The starting design is an antibody Fv that sits across helices and strands of a RelE/ParE family toxin, from a type II toxin-antitoxin system of Pseudomonadota.

Target: MELKWTSKALSDLARLYDFLVLASKPAAARTVQSLTQAPVILLTHPRMGEQLFQFEPREVRRIFTGEYEIRYELTGQTIYVLRLWYTRENR

Starting design: VH: EVQLVESGGGLVKPGGSLRLSCAASGFTFSYYWMHWVRQTPEKRLEWVATISYGGLLIYFPDSVKGRFTISRDNAKNSLYLQMNSLRAEDTAVYYCAREDLLDSSGEPYVMAVWGQGTTVTVSS VL: DIVMTQTPLSLSVTPGQPASISCKSSQRLEDLEGQVYLNWYLQKPGQSPQLLIYYDSYRFSGVPDRFSGSGSGTDFTLKISRVEAEDVGVYYCMQNYLIRHTFGGGTKVEIK

Co-folded model of the target and the binder:
Amino acid sequence: MELKWTSKALSDLARLYDFLVLASKPAAARTVQSLTQAPVILLTHPRMGEQLFQFEPREVRRIFTGEYEIRYELTGQTIYVLRLWYTRENR
Amino acid sequence: EVQLVESGGGLVKPGGSLRLSCAASGFTFSYYWMHWVRQTPEKRLEWVATISYGGLLIYFPDSVKGRFTISRDNAKNSLYLQMNSLRAEDTAVYYCAREDLLDSSGEPYVMAVWGQGTTVTVSS
Amino acid sequence: DIVMTQTPLSLSVTPGQPASISCKSSQRLEDLEGQVYLNWYLQKPGQSPQLLIYYDSYRFSGVPDRFSGSGSGTDFTLKISRVEAEDVGVYYCMQNYLIRHTFGGGTKVEIK
């Protein structure tokens, strides 16, 4: 199992940092670090996330960490982190 | 006028160090992700480093990870690449590149603005 | 890393004739919304790379409409409908689907 970050997911992470830093720079930094590490569990539990069936035949799933959603795709032996959102963010 | 100007290249022996600089002008530097890309003598293009606009997110390929450090000073509109433990395969022209937003949705980003490059030669 | 394979390595083209450059990726470059993360660059002699086509088929600002990109799956093509002297240089495809950006090996276009 490999974990790979799409450019779009990293762009999402940067936008989340900018939102969070308005309240607290140290808290924003801790949150971004936590979100960067959160998908690592998928290397051992790749299907723990809720499947999003509208994307079939692509296997797209989501997990939550705190108030954030992480959307990922499982393809062969690789997990692609696709997107990250604050759960109360309009999408 | 949008400009990126690289400097700090030169001749260095294997195992040596160099620090490259990229001076940005004509735009709000702190709004953009920045990259370093190198071009080998064989004319291959290789991505070398990425830094987010806040400096928090930093990425390298395995070939330079642990040897290269990327940083930025948004107050001075400057991007840096510290290269340590240099090897012959690091010989290249090094470009800095700005990642531009090319879609009004705010999502697609592409390296659209490149500097003129600075040459690094690693040779005994 | 995503391997980008370009063919041919070089082209020698009579002015006014079409040219076609192929790029193959080792995996799909399409996101869930259908956007394709395949870009084309031209490096003219003595210059830095310049963006030509982004996201498979979109021409960057100021790029002539004789340049067009297309592709499906892992196979992508850059076409020049009528090659001009100013089109001489090395063409590179590049994927930015992953943060670990990778480039094709380049295709040199010359006028014969």

The heavy chain covers the target's helical face around Leu10, Ala14 and Tyr17. The light chain follows target Lys4 through Ser7 and reaches a patch formed by Phe55, Arg58, Val60 and Leu82. Numbering is sequential along each chain. All structures and binding outcomes here are computed predictions, not measurements. Each round modifies the incumbent, the best design so far.

Round 1. Light-chain Arg28 salt-bridges target Glu73, and light-chain Leu32 fills the Phe55 patch. Would Arg28→Lys/Leu32→Phe make the binder better?

Prediction: Probably not; it looks worse. No reliable pose emerges to explain why.

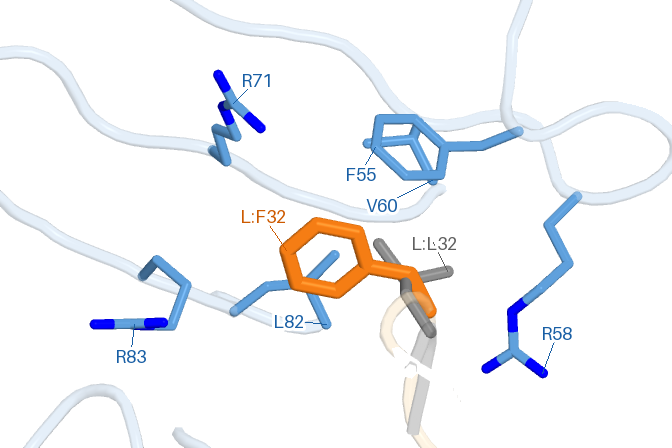
Light-chain Leu32→Phe is shown near target Phe55 and Leu82, with the old side chain gray, the new orange and target residues blue. The close-ups each come from a single predicted structure, whose polar contacts are dashed; the description keeps to bonds found in a majority of the models.

Round 2. Light-chain Leu32 occupies that patch, while light-chain Tyr97 rests on target Thr6. Does Leu32→Arg/Tyr97→Phe weaken binding?

Prediction: Yes, greatly. The pose is uncertain, but a charge may suit this largely nonpolar patch poorly.

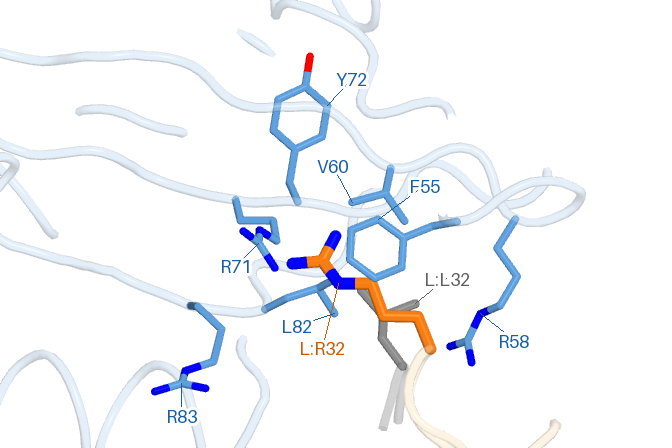
Light-chain Leu32→Arg is overlaid on the earlier pose near target Phe55 and Arg58.

Round 3. Heavy-chain Glu107 salt-bridges target Lys8; light-chain Arg100 makes no lasting contact. Would Glu107→Asp/Arg100→Ser bind better or worse than the incumbent?

Prediction: Far better, and it becomes the incumbent. Aspartate keeps the bridge and serine stays unengaged, so the contacts leave the gain unexplained.

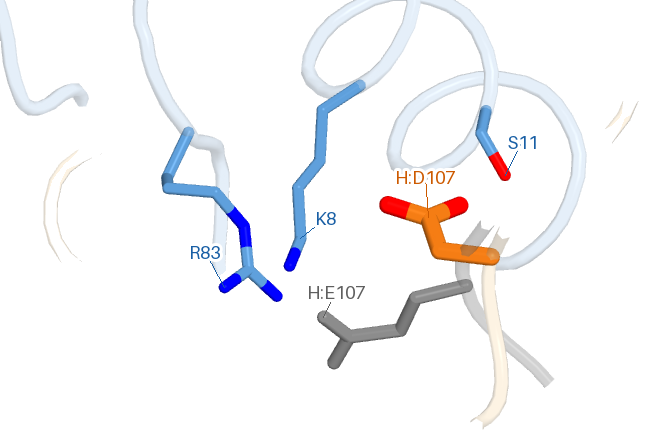
Heavy-chain Glu107→Asp appears beside target Lys8.

Round 4. Light-chain Glu30 hydrogen-bonds through its backbone to target Arg58; light-chain Leu98 touches target Lys4, Thr6, Ser7 and Tyr80. Would you keep Glu30→Trp/Leu98→His or drop it?

Prediction: Drop it; binding suffers. Tryptophan only grazes Arg58, and histidine loses Thr6 and Ser7, perhaps outweighing contacts gained nearby.

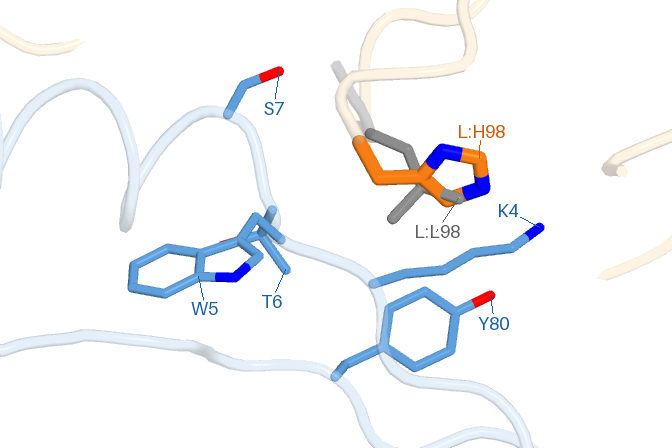
Light-chain Leu98→His appears with target Lys4, Thr6 and Tyr80.

Round 5. Heavy-chain Tyr53 hydrogen-bonds to target Ala14 and Asp18; neighbouring Gly54 has no steady partner. Is Tyr53→Ser/Gly54→Ser beneficial, detrimental or neutral?

Prediction: Beneficial, and both carry forward. Ser53 gives up those contacts, while Ser54 meets target Tyr17. The loop may fit the helix better this way.

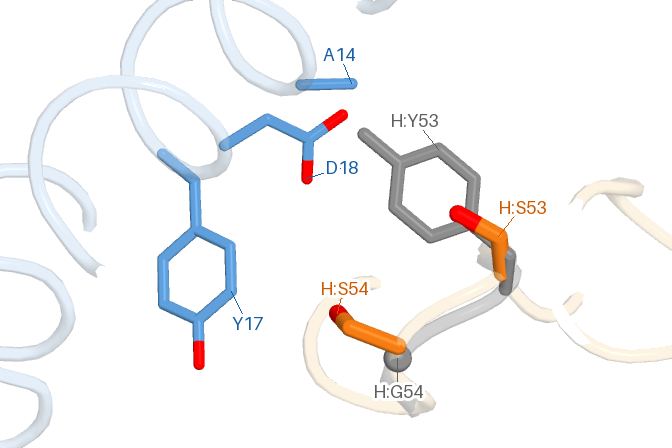
Heavy-chain Tyr53→Ser/Gly54→Ser appears with target Ala14, Tyr17 and Asp18.

Round 6. Light-chain Arg28 now leans on target Arg58, which light-chain Asp31 only brushes. Would Arg28→Tyr/Asp31→Tyr count as affinity-maturing?

Prediction: No, it sharply erodes affinity. Tyr28 hydrogen-bonds to target Glu73 and Thr75, and Tyr31 to the backbone of target Leu82. These added contacts do not explain the loss.

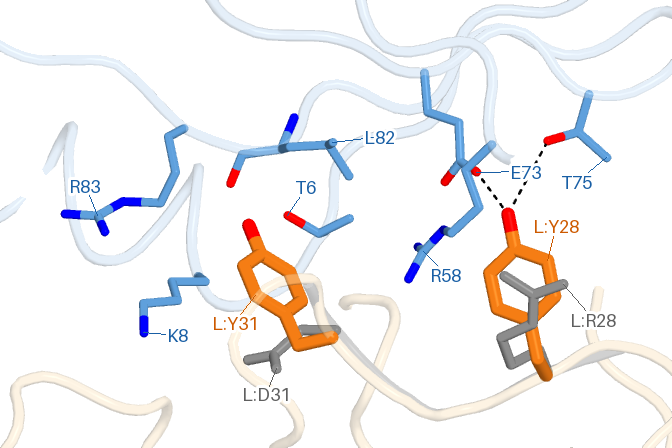
Light-chain Arg28→Tyr/Asp31→Tyr appears with target Arg58, Glu73 and Leu82.

Round 7. Heavy-chain Leu57 touches target Ala14, and light-chain Arg28 touches target Arg58. Would Leu57→Asp/Arg28→Asp improve the binder?

Prediction: Probably not; it looks far worse. Asp57 merely skims target Val32 and Thr36, and Asp28 disengages. A carboxylate beside nonpolar helix residues is plausibly costly.

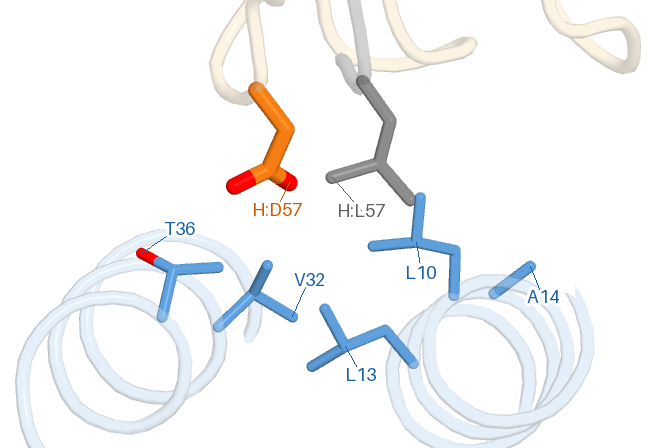
Heavy-chain Leu57→Asp appears near target Ala14 and Val32.

Round 8. Heavy-chain Tyr109 meets target Ser11; light-chain Leu32 fills its patch, and light-chain Leu98 lies against target Lys4, Thr6 and Tyr80. Does Tyr109→Phe/Leu32→Val/Leu98→Gln weaken binding?

Prediction: Yes, markedly. Phenylalanine loses contact, valine keeps the same partners, and glutamine trades packing for a hydrogen bond to Tyr80. Reduced nonpolar burial may be responsible.

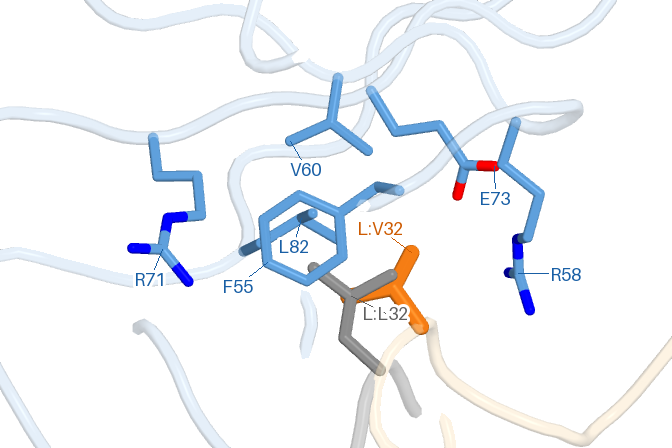
Light-chain Leu32→Val appears among target Phe55, Val60 and Leu82.

Round 9. Heavy-chain Asp107 pairs with target Lys8; light-chain Ile99 contacts target Trp5, Ser7 and Leu10. Would Asp107→Pro/Ile99→Arg bind better or worse?

Prediction: About the same, so the incumbent stays. Proline meets target Ser11, and arginine lies along Trp5 and Leu10. Light-chain Asp31 and Glu33 now bridge to Lys8, possibly compensating.

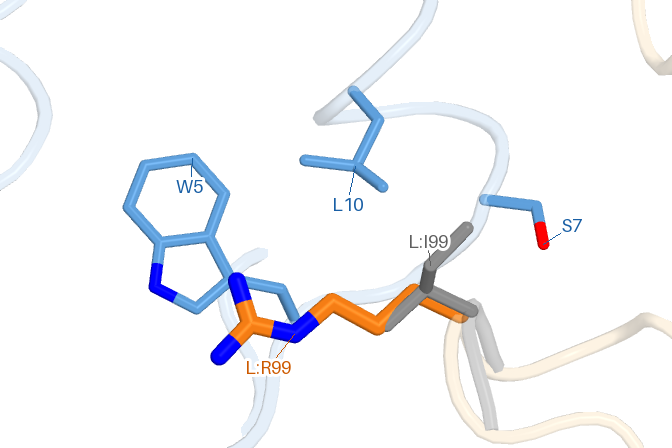
Light-chain Ile99→Arg appears beside target Trp5 and Leu10.

Round 10. Light-chain Arg28 and Tyr97 rest against target Arg58 and Thr6, respectively. Would you keep Arg28→Asn/Tyr97→Thr or drop it?

Prediction: Drop it; binding suffers badly. Asparagine disengages, and threonine retains only a backbone bond to target Ser7. Both may be too short to replace the lost packing.

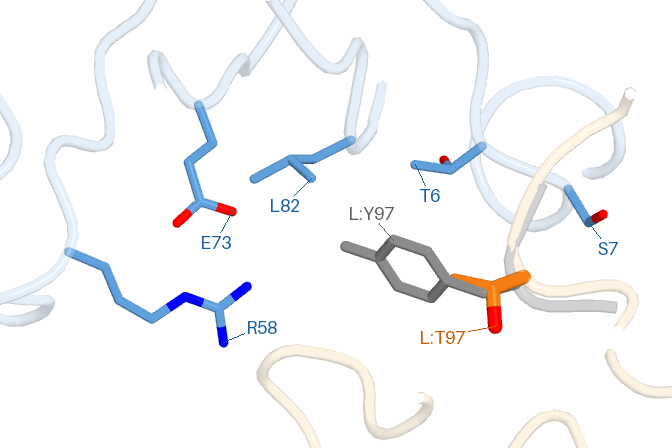
Light-chain Tyr97→Thr appears beside target Thr6 and Ser7.

Round 11. Light-chain Tyr37 grazes target Lys8, and the backbone of light-chain Asn96 bonds to target Ser7. Which label fits Tyr37→Phe/Asn96→Gln: beneficial, detrimental or neutral?

Prediction: Strongly detrimental. Both contacts persist. Light-chain Glu30 loses its bond to target Arg58, but salt bridges form elsewhere, leaving the cause unclear.

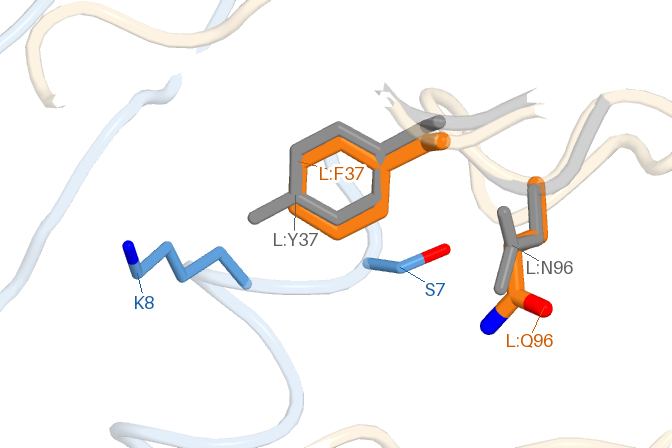
Light-chain Tyr37→Phe/Asn96→Gln appears with target Ser7 and Lys8.

Round 12. Heavy-chain Trp33 covers target Leu10 and Ala14, heavy-chain Ser52 has no stable contact, and heavy-chain Leu56 touches target Tyr17 and Val32. Would Trp33→Gln/Ser52→Thr/Leu56→Ala mature affinity?

Prediction: Yes, and this becomes the incumbent. Glutamine disengages, threonine reaches Ala14, and alanine keeps Tyr17. Less bulk may let the helix settle better, though no substitution can be credited alone.

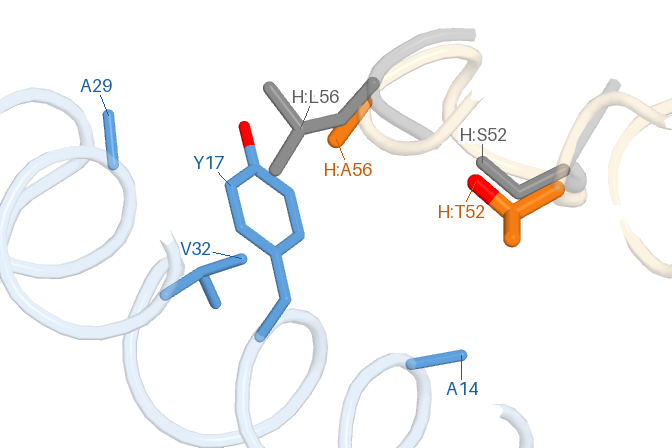
Heavy-chain Ser52→Thr/Leu56→Ala appears with target Ala14, Tyr17 and Val32.

Round 13. Heavy-chain Leu57 now nestles among target Leu13, Ala14 and Val32; light-chain Ile99 lies against target Leu10. Would Leu57→Lys/Ile99→Arg make the binder better?

Prediction: Probably not; it looks much worse. There is no dependable pose. Because Arg99 is tolerated in round 9, suspicion falls on placing Lys57 in nonpolar surroundings.

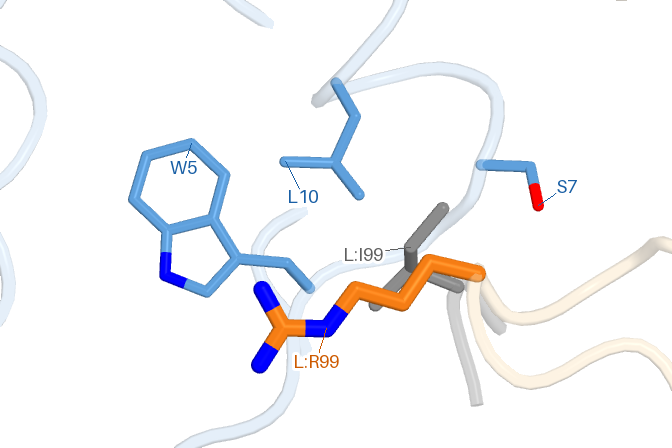
Light-chain Ile99→Arg is drawn with target Trp5, Ser7 and Leu10.

Round 14. Light-chain Glu30 and Asn96 bond through their backbones to target Arg58 and Ser7, respectively. Does Glu30→Asp/Asn96→Gln weaken binding?

Prediction: No, it looks unaffected, and the incumbent stays. Both bonds survive, and aspartate adds a salt bridge to Arg58. This hints that Phe37 drives the loss in round 11, although Asp30 could mask a cost here.

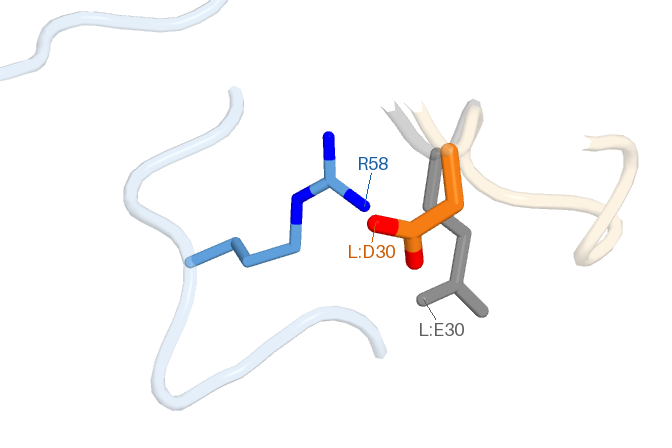
Light-chain Glu30→Asp appears beside target Arg58.

Round 15. Light-chain Leu32, Tyr97 and Ile99 press on the target's Phe55 patch, Thr6 and Leu10, respectively. Would Leu32→Phe/Tyr97→Asn/Ile99→Tyr bind better or worse?

Prediction: Far worse. The new aromatic residues keep those partners, but asparagine loses Thr6, and light-chain backbone bonds to target Arg58 disappear. The loops may be shifting out of place.

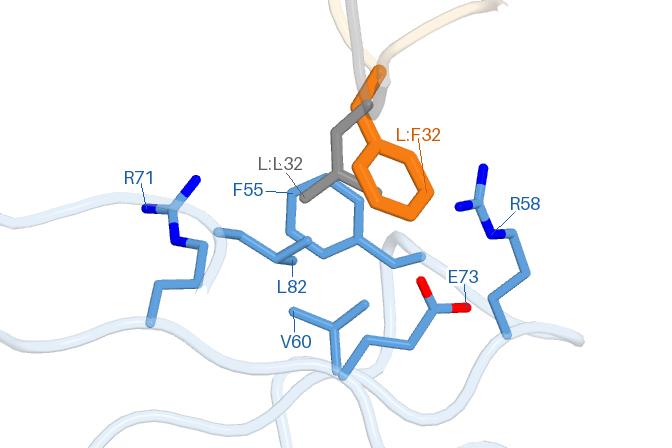
Light-chain Leu32→Phe appears among target Phe55, Arg58 and Val60.

Round 16. Heavy-chain Tyr109 brushes target Ser11 and Arg15, light-chain Leu32 fills its patch, and light-chain His101 skims target Ser7. Would you keep Tyr109→Thr/Leu32→Met/His101→Thr or drop it?

Prediction: Either way; binding holds level, and the incumbent stays. Neither threonine engages, while methionine keeps the patch except for target Val60. A flexible nonpolar chain seems an acceptable stand-in.

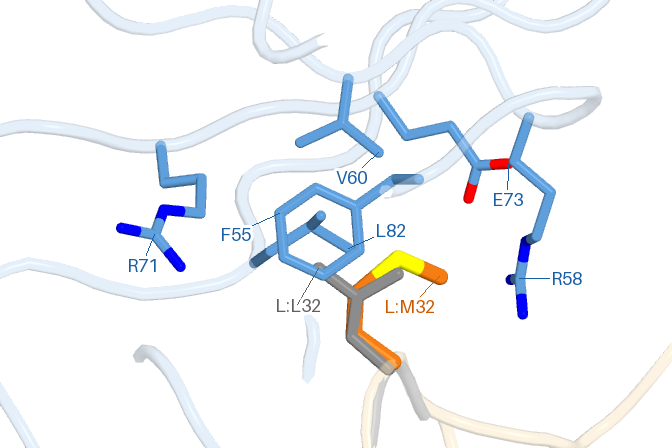
Light-chain Leu32→Met appears among target Phe55, Arg58 and Leu82.

Round 17. Light-chain Leu32 touches target Val60 and Arg58 within the patch, and light-chain Tyr97 covers target Thr6. Is Leu32→Phe/Tyr97→Leu beneficial, detrimental or neutral?

Prediction: Detrimental. Phenylalanine exchanges Val60 and Arg58 for target Arg71 and Arg83, and Leu97 misses Thr6. Poorer fit at either site could account for it.

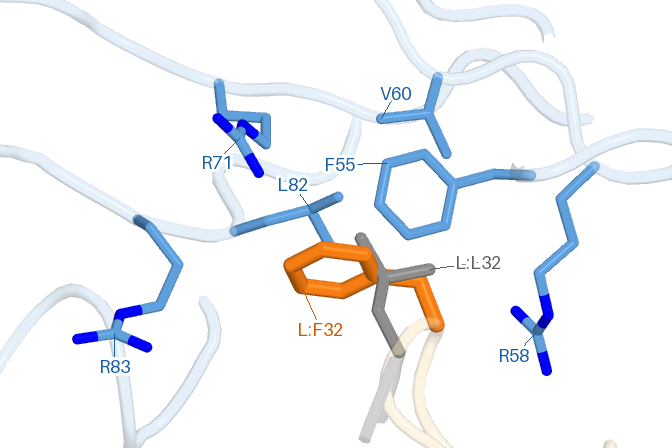
Light-chain Leu32→Phe appears with target Phe55, Arg71 and Arg83.

Round 18. Light-chain Gln27 hydrogen-bonds to target Tyr80, and light-chain Tyr97 lies on target Thr6. Would Gln27→Tyr/Tyr97→Ser be affinity-maturing?

Prediction: No, it erodes affinity. Tyr27 bonds to target Glu73 and Thr75, but serine keeps only the backbone bond to target Ser7. Lost Thr6 packing may again contribute.

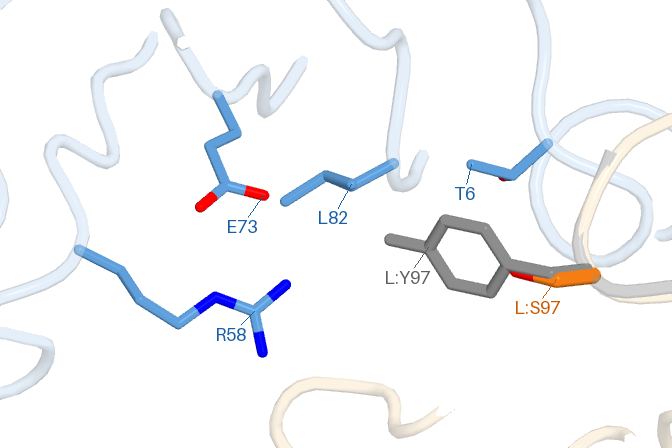
Light-chain Tyr97→Ser appears near target Thr6 and Leu82.

The best design is the round 12 incumbent, predicted to bind far better than the start, with a confidently modelled interface. It carries heavy-chain Trp33→Gln/Ser52→Thr/Tyr53→Ser/Gly54→Ser/Leu56→Ala/Glu107→Asp and light-chain Arg100→Ser.

Final design: VH: EVQLVESGGGLVKPGGSLRLSCAASGFTFSYYQMHWVRQTPEKRLEWVATITSSGALIYFPDSVKGRFTISRDNAKNSLYLQMNSLRAEDTAVYYCAREDLLDSSGDPYVMAVWGQGTTVTVSS VL: DIVMTQTPLSLSVTPGQPASISCKSSQRLEDLEGQVYLNWYLQKPGQSPQLLIYYDSYRFSGVPDRFSGSGSGTDFTLKISRVEAEDVGVYYCMQNYLISHTFGGGTKVEIK

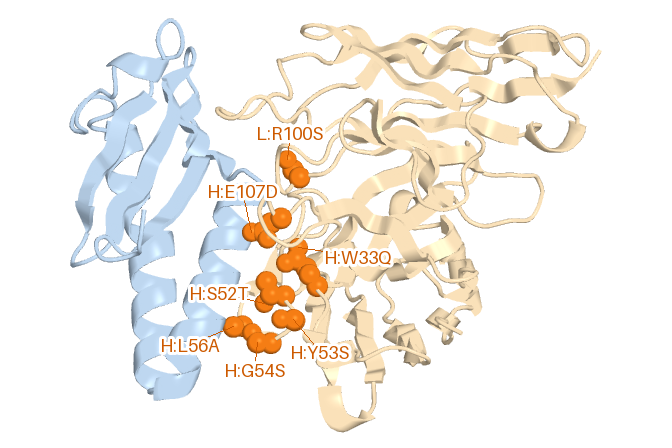
The final complex shows the target in pale blue and the binder in pale orange, with changed side chains as orange spheres.

Against the target's helical face, the predictions favor compact heavy-chain residues: Thr52 on target Ala14, with Ser54 and Ala56 on target Tyr17. Heavy-chain Leu57 supplies nonpolar packing, and heavy-chain Tyr59 covers target Leu10. Target Lys8 appears to accept an acidic partner from either chain.

On the light chain, they favor preserving the starting contacts: leucine or methionine at 32 for the Phe55 patch, Arg28 near target Glu73, Tyr97 and Leu98 over target Thr6, and backbone bonds from positions 96 to 99 to target Trp5 and Ser7.

They disfavor charge at heavy-chain 57, phenylalanine, valine or arginine at light-chain 32, and replacing light-chain Arg28, Tyr97 or Leu98, even when new contacts appear. Since every round combines substitutions, these preferences for individual positions remain inferences.